# Shaping a nanobody around a loop tryptophan

A tryptophan sits between a proline and a glycine in a loop of the DUF1330 domain-containing protein from Noviherbaspirillum pedocola. That loop and the alanine-rich helices nearby form the site for our binder, a 122-residue nanobody. Every structure and outcome here is computed, not measured.

Target sequence: MPNAYVVGKISVKDERKWVEYRNQVPATIAPWGGEVVFRGKKASDFAKENPYTDIVVIRFPSIEAAKAWEASPAYQSIIPLRQEAAEVMLTAYQA

Starting nanobody: QVQLVESGGGLVQAGGSLRLSCAASGRNFIVLQSGWFRQAPGKERDIVAAIEMNAPSTYYADSVKGRFTISRDNAKNTVYLQMNSLKPEDTAVYYCNAASWDIRLKRFEISWGQGTQVTVSS

Backbone model:
Amino acid sequence: MPNAYVVGKISVKDERKWVEYRNQVPATIAPWGGEVVFRGKKASDFAKENPYTDIVVIRFPSIEAAKAWEASPAYQSIIPLRQEAAEVMLTAYQA
Amino acid sequence: QVQLVESGGGLVQAGGSLRLSCAASGRNFIVLQSGWFRQAPGKERDIVAAIEMNAPSTYYADSVKGRFTISRDNAKNTVYLQMNSLKPEDTAVYYCNAASWDIRLKRFEISWGQGTQVTVSS
């Protein structure tokens, strides 16, 4: 099956809560085979404005695994913290 | 801190079966999710199966669907992998992991076992 990639575009609202949220994500993705493969800060907009300043990319072994992670009780339980910490656009892409 | 110990690996002929166990121990934790992974020499670690400890949801890699079954015993904080119809390409070191809630620190943590060797001879 092709890999799936969950892309998070992030605008931080509360830095301390963002660090707290971000530090918990690896434990939630790992049982589903998830791995963070890229983190970055926006350097330039080449076409159209991207309002988000940060990006994370998480690779999963399949879209099924990515969906299982997103729906998992562990991840769902930290969504309130995520919402306090940042504005996040979270999208799954299938390779 | 949660410690994970895998057991049940060994040498088996093709077509045979093995049952792996992953026992979690420690204090002040709740295991929420666990996964089995495998790594053959010279290859990356790949997911085999995953299970939620407090819901019926499971996940299987395509290569093992219909042959392997992941299950749990919550009273023992133990996850099992029943491996049937084993093939030489199933030969690998098998690792378990677990995502747990640390009751004292109020956060999720990930733990990995040290691995157990499974060798399937032709």

Numbering is sequential along each chain and follows no antibody scheme. Each round mutates the running best and is compared with it. All mutations are in the nanobody, and target residues are identified as such.

## 1. What does Phe108Glu do?

Prediction: Computed binding goes down sharply.

In CDR3, Phe108 rests against the target's Ala74 and Ile78 while its backbone hydrogen-bonds to target Gln24. With glutamate, the model finds no reliable arrangement of the complex. A charge is probably a poor substitute for a ring on this nonpolar patch.

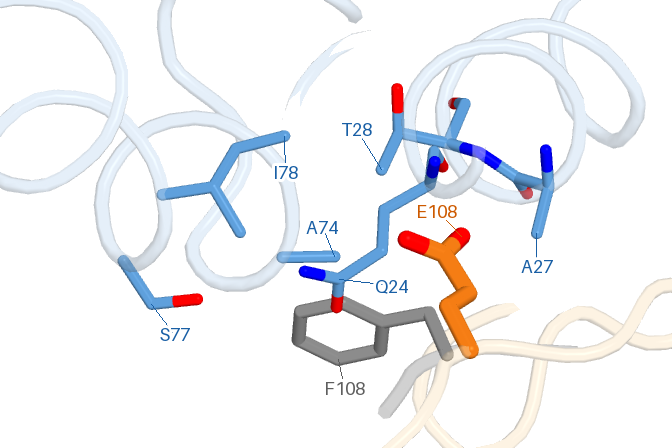
Phe108Glu overlaid on the earlier pose near target Gln24, Ala74 and Ile78, with the old side chain gray, the new one orange and target residues blue. Dashes in these pictures mark polar contacts in a single prediction; only those that persist from model to model count as bonds in the text.

## 2. What happens with Gln33Arg and Phe108Ser?

Prediction: The pair brings a large predicted loss.

Gln33, in CDR1, lies against the target's Pro31 and Trp32 and hydrogen-bonds to its Trp32 and Ser72. Arginine adds length and charge there, while serine removes the ring at 108. The binding pose becomes uncertain, and either mutation could be responsible.

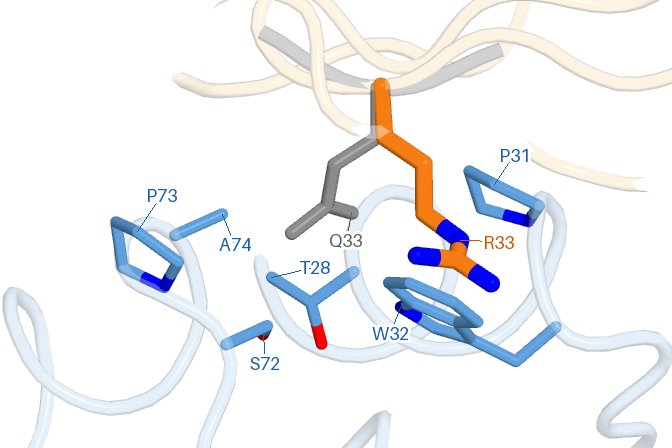
Gln33Arg overlaid on the earlier pose beside target Pro31, Trp32 and Ser72.

## 3. How does Ile110Leu fare?

Prediction: Predicted binding is much stronger, and this becomes the running best.

Ile110 in CDR3 touches the target's Ala27, Ala30 and Pro31, whereas leucine keeps only the alanines. The contacts alone do not explain the gain. Leucine branches farther from the backbone, which may let it settle more comfortably against the helix.

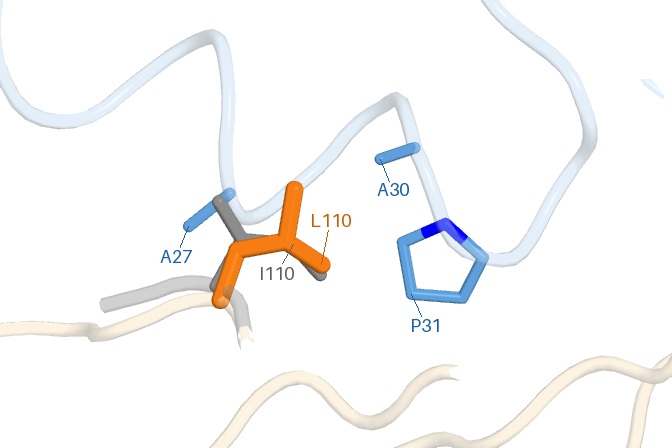
Ile110Leu beside target Ala27, Ala30 and Pro31.

## 4. What comes of Leu32Tyr?

Prediction: Computed binding goes up, and Tyr32 is carried forward.

The CDR1 leucine only grazes target Ala74, but tyrosine lies against both Pro73 and Ala74. Aromatic rings pair well with proline, a plausible source of the gain. Elsewhere, nanobody Asn97 picks up target Pro31 and Arg107 meets target Gln24, while Gln33 loses its hydrogen bond to target Ser72.

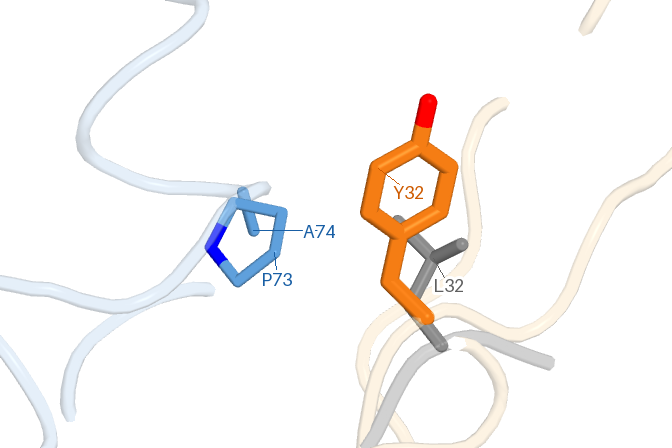
Leu32Tyr next to target Pro73 and Ala74.

## 5. What does Tyr59Asn change?

Prediction: It is predicted to weaken binding greatly.

Tyr59 in CDR2 spans the target's Trp32, Glu64 and Ala65 and hydrogen-bonds to its Ser62. With asparagine, no dependable pose emerges. A short, strongly polar amide may sit badly beside the tryptophan.

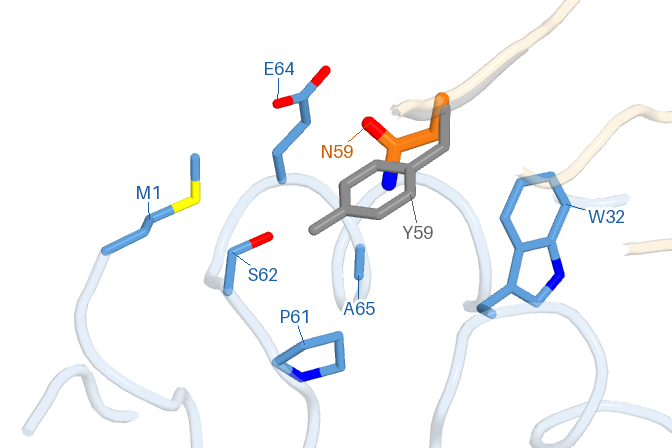
Tyr59Asn overlaid on the earlier pose near target Trp32, Ser62, Glu64 and Ala65.

## 6. What is the effect of Ser34Leu?

Prediction: Computed binding falls steeply.

Ser34 in CDR1 just brushes target Pro31. Leucine might seem a natural partner for proline, yet the model can no longer place the nanobody with confidence. There may be too little room for it.

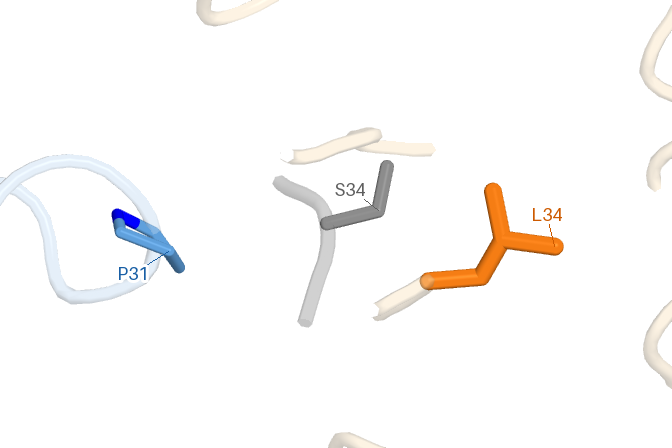
Ser34Leu near target Pro31.

## 7. How do Glu52Met and Lys106Asn fare together?

Prediction: Predicted binding is much weaker.

Methionine keeps the contacts that CDR2's Glu52 makes with target Trp32 and Pro73. In CDR3, Lys106 skims target Gln24, while asparagine has no consistent partner. Nanobody Tyr32 also loses target Pro73, and Asn97 loses target Pro31. Looser packing around these prolines may matter, but neither mutation can be singled out.

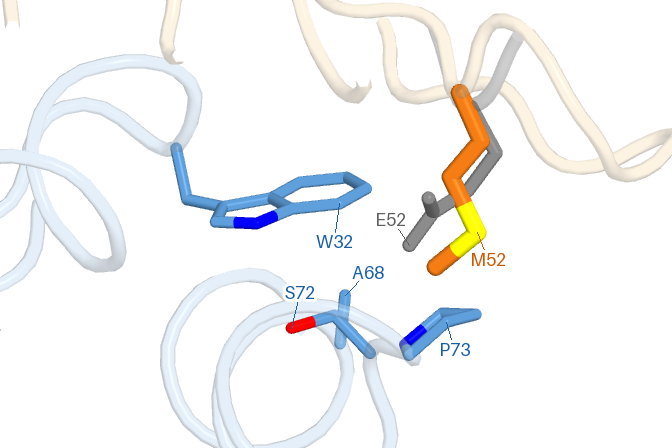
Glu52Met beside target Trp32 and Pro73.

## 8. What happens with Phe108Tyr?

Prediction: The result is a large predicted loss.

Tyrosine adds only a hydroxyl to the ring that meets target Ala74 and Ile78, yet the pose becomes unreliable. Taken with glutamate and serine, this suggests a snug nonpolar spot that accepts polar groups poorly.

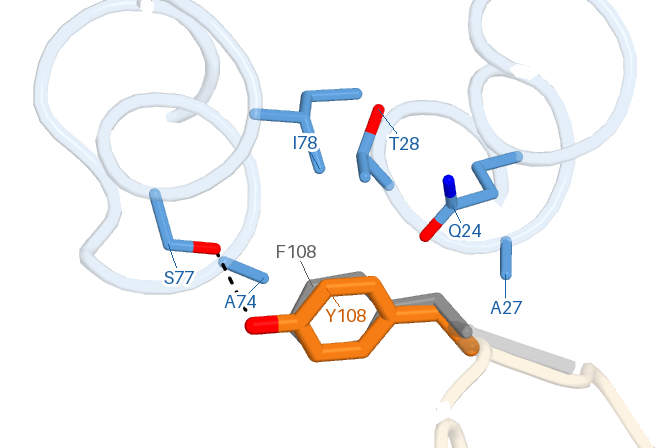
Phe108Tyr near target Gln24, Ala74 and Ile78.

## 9. What do Glu52Asp and Ser57Ile do?

Prediction: They are predicted to strengthen binding, and both join the running best.

Aspartate preserves the acid at 52 and its contacts with target Trp32 and Pro73. Ser57, also in CDR2, has no lasting contact, whereas isoleucine reaches the target's Trp32, Ala68 and Ala71. Nanobody Ala55 now meets target Pro73 too. The added nonpolar packing is an appealing explanation, though neither mutation is tested alone.

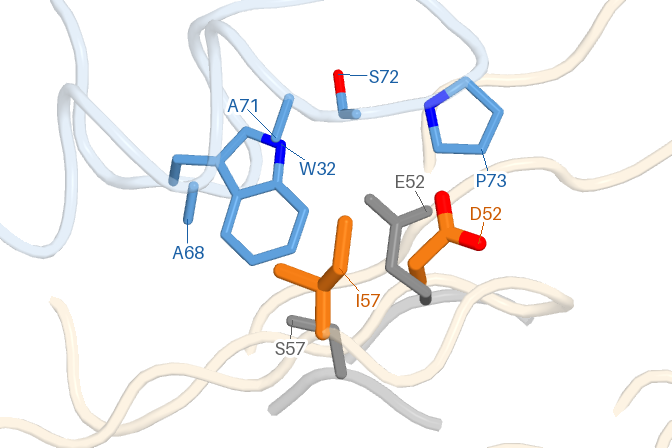
Glu52Asp and Ser57Ile among target Trp32, Ala68, Ala71 and Pro73.

## 10. What comes of Asp52Gly and Arg107Ile?

Prediction: Computed binding drops a long way.

Glycine removes the side chain that meets target Trp32 and Pro73, and isoleucine replaces the CDR3 arginine lying against target Gln24. No trustworthy pose results. A gap or extra flexibility at 52 could be the cause, but so could the isoleucine.

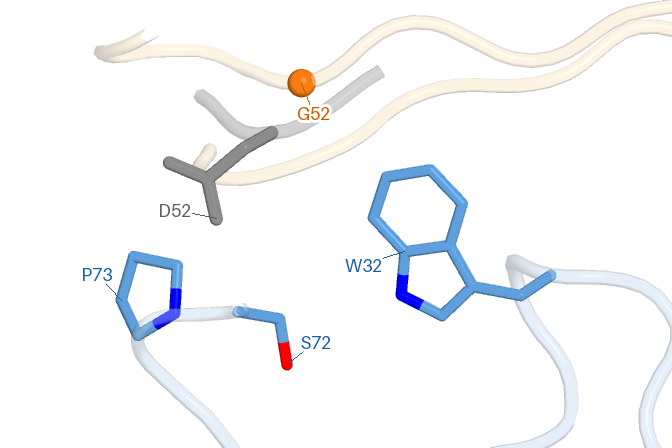
Asp52Gly near target Trp32, Ser72 and Pro73.

## 11. How do Asp52Leu and Arg107Leu fare?

Prediction: Predicted binding is far weaker.

Two charged side chains, one by target Trp32 and Pro73 and one by target Gln24, turn hydrophobic, and the model cannot settle on a pose. Every variant lacking an acid at 52 has a large predicted loss, which hints that the acid matters, although each carries a second mutation.

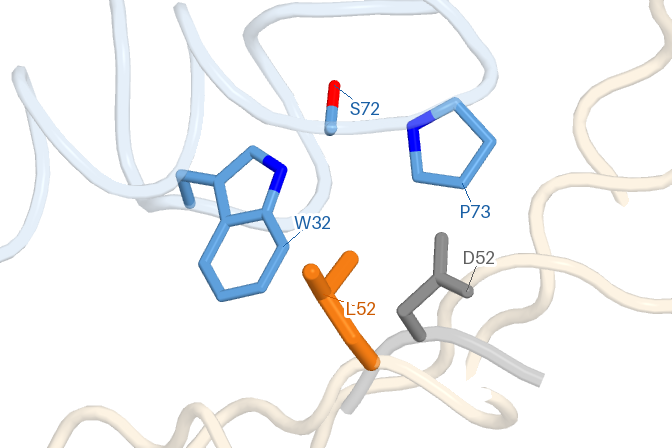
Asp52Leu near target Trp32, Ser72 and Pro73.

## 12. What is the effect of Ile57Pro and Asn97Asp?

Prediction: Together they give a large predicted loss.

Proline gives up isoleucine's contacts with target Ala68 and Ala71 and only grazes target Trp32. In CDR3, Asp97 still touches target Pro31, as asparagine does, but brings a charge to a nonpolar neighbor. Lost packing, a constrained backbone or that charge could each contribute.

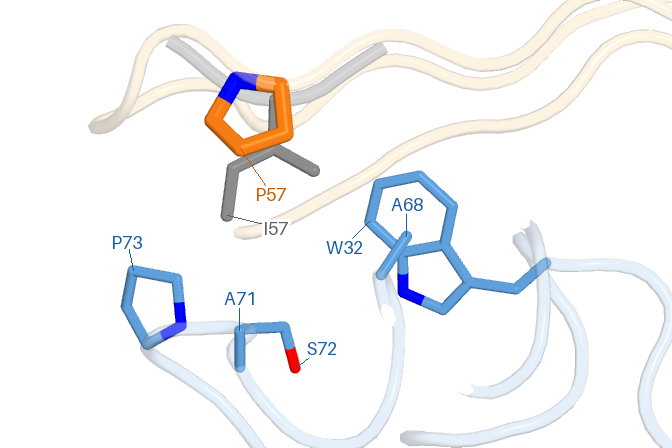
Ile57Pro beside target Trp32, Ala68 and Ala71.

## 13. What does Arg107Ser change?

Prediction: Computed binding stays about level, and the running best keeps Arg107.

Serine touches target Gln24 just as arginine does, so neither length nor positive charge appears essential. This points suspicion toward position 52 in rounds 10 and 11, without clearing isoleucine or leucine at 107.

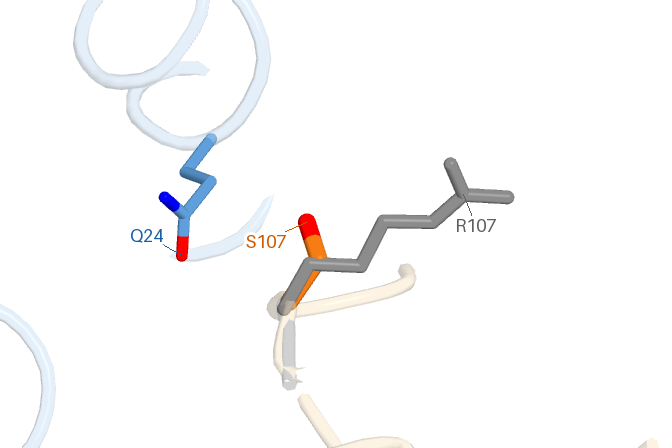
Arg107Ser beside target Gln24.

## 14. What happens with Gly35Arg?

Prediction: It is predicted to weaken binding severely.

Gly35 in CDR1 makes only glancing contact with target Pro31. With arginine, the pose is no longer well defined. Glycine probably leaves space for the target's loop that a long, charged side chain would invade.

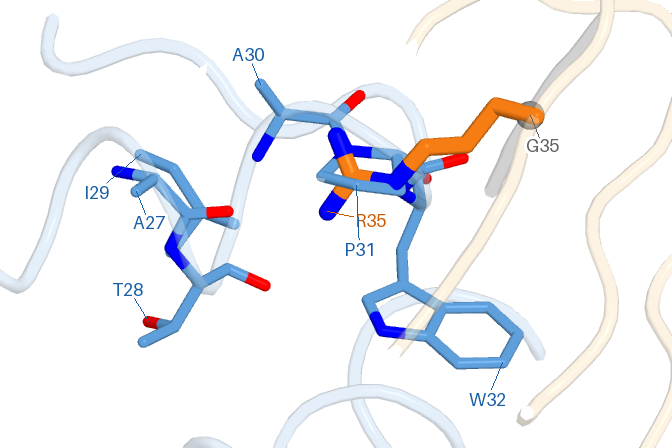
Gly35Arg overlaid on the earlier pose near target Ala30, Pro31 and Trp32.

## 15. How does Tyr59Thr fare?

Prediction: Predicted binding is essentially unchanged, and Tyr59 stays.

Threonine keeps target Trp32 but loses target Pro61, Glu64 and Ala65, along with the hydrogen bond to target Ser62. Meanwhile, nanobody Ala99 shifts from target Ala27 to Pro31, which Leu110 also reaches. The ring is apparently dispensable. Threonine's methyl group may give the tryptophan a nonpolar partner that asparagine cannot.

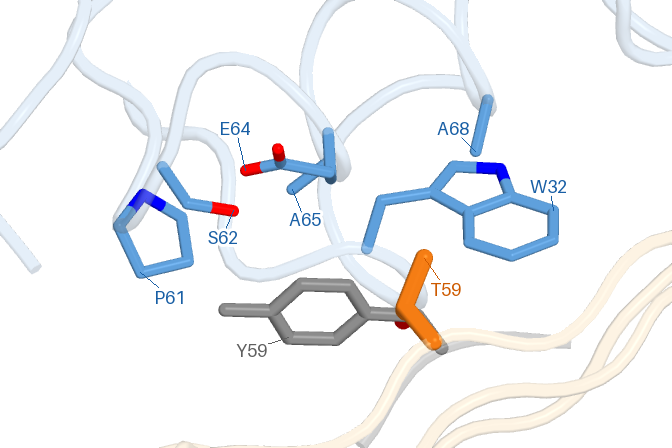
Tyr59Thr near target Trp32, Pro61, Ser62, Glu64 and Ala65.

## 16. What does Gln33Phe do?

Prediction: Computed binding goes down heavily.

In the running best, Gln33 touches target Pro31 and Trp32 and hydrogen-bonds to Trp32 and the backbone of target Thr28. Phenylalanine forfeits those bonds while spreading across the target's Thr28, Pro31, Trp32, Ser72 and Ala74. Nanobody Phe108 gains packing against target Gln24 and Thr28, but Tyr32 and Asp52 both lose target Pro73. The bulky ring may be wedging its neighbors away.

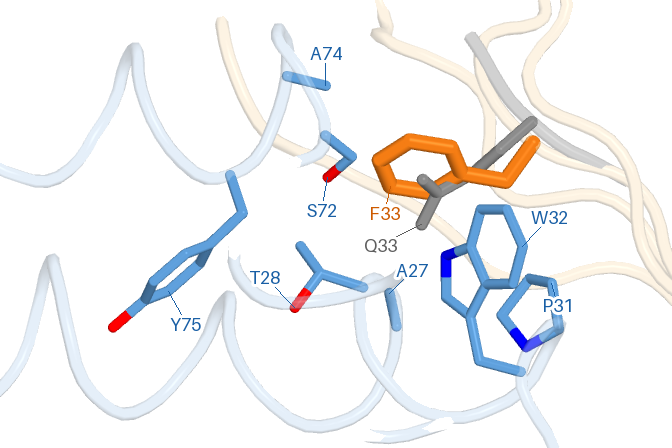
Gln33Phe among target Thr28, Pro31, Trp32, Ser72 and Ala74.

## 17. What comes of Gln33Ala and Arg107Phe?

Prediction: Computed binding holds roughly steady, and neither mutation is kept.

Alanine still touches target Pro31 and Trp32, without glutamine's hydrogen bonds, and Phe107 takes over the contact with target Gln24. Nanobody Asn97 trades target Pro31 for a hydrogen bond to the backbone of target Ala30. The mutations could offset each other, but the result suggests that bulk at 33 costs more than missing hydrogen bonds.

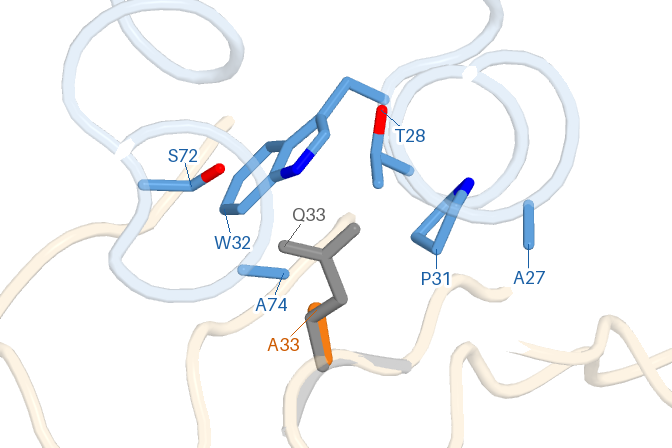
Gln33Ala near target Thr28, Pro31 and Trp32.

## 18. What is the effect of Leu110Tyr?

Prediction: Predicted binding is weaker.

Tyrosine keeps leucine's contacts with target Ala27 and Ala30 and extends to target Pro26, while nanobody Ala99 moves from target Ala27 to Pro31. The wider reach does not explain the loss. A rigid ring may simply fit these alanines less well than leucine.

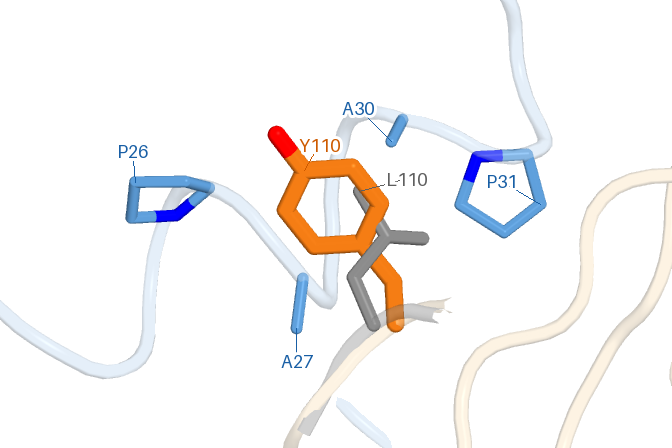
Leu110Tyr beside target Pro26, Ala27 and Ala30.

## 19. What happens with Gly35Asp?

Prediction: The mutation brings a large predicted loss.

Where glycine lightly brushes target Pro31, aspartate leaves the model without a convincing pose. Since opposite charges both fare badly here, crowding or the cost of burying any charge is the likely problem.

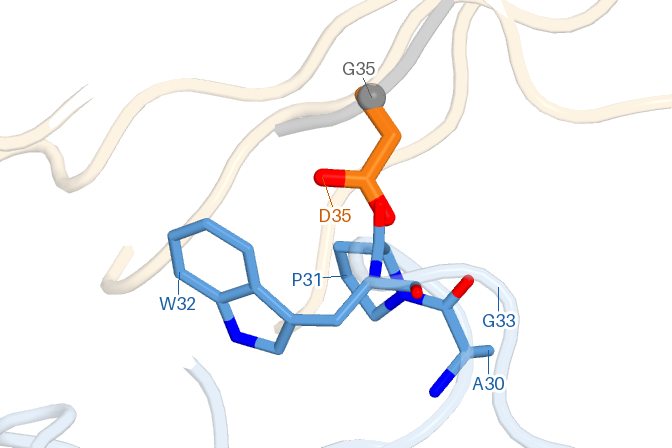
Gly35Asp overlaid on the earlier pose near target Pro31, Trp32 and Gly33.

## What this target wants from a binder

The best design overall comes from round 9 and carries Leu32Tyr, Glu52Asp, Ser57Ile and Ile110Leu. Its predicted binding is much stronger than the starting nanobody's, and its interface is modelled with confidence.

Final nanobody: QVQLVESGGGLVQAGGSLRLSCAASGRNFIVYQSGWFRQAPGKERDIVAAIDMNAPITYYADSVKGRFTISRDNAKNTVYLQMNSLKPEDTAVYYCNAASWDIRLKRFELSWGQGTQVTVSS

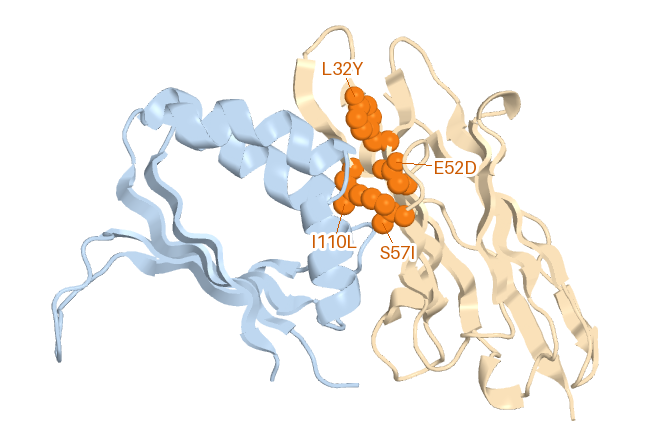
The final complex, with the target pale blue, the nanobody pale orange and the side chains that differ from the start as orange spheres.

The predictions favor a close, largely nonpolar cradle for the target's Pro31 and Trp32. Nanobody Gln33, Ala50, Asp52, Ile57 and Tyr59 surround the tryptophan. Framework residues Phe37 and Ile47 also meet the loop, and Lys65 forms a salt bridge with target Glu64, though no round tests these framework contacts.

On the flanking helices, the predictions favor leucine at nanobody position 110 against target Ala27 and Ala30, phenylalanine at 108 against target Ala74 and Ile78, and tyrosine at 32 against target Pro73. Isoleucine at 57 and an acid at 52 are favored too, on evidence from paired mutations only. There is more freedom at 107, which accepts serine, and at 59, which accepts threonine but not asparagine.

The predictions argue against polar groups at 108, aromatic bulk at 33 or 110, and large or charged replacements for Ser34 and Gly35. Beside the target's loop they favor leaving room: a side chain that touches more of the target does not necessarily fit it better.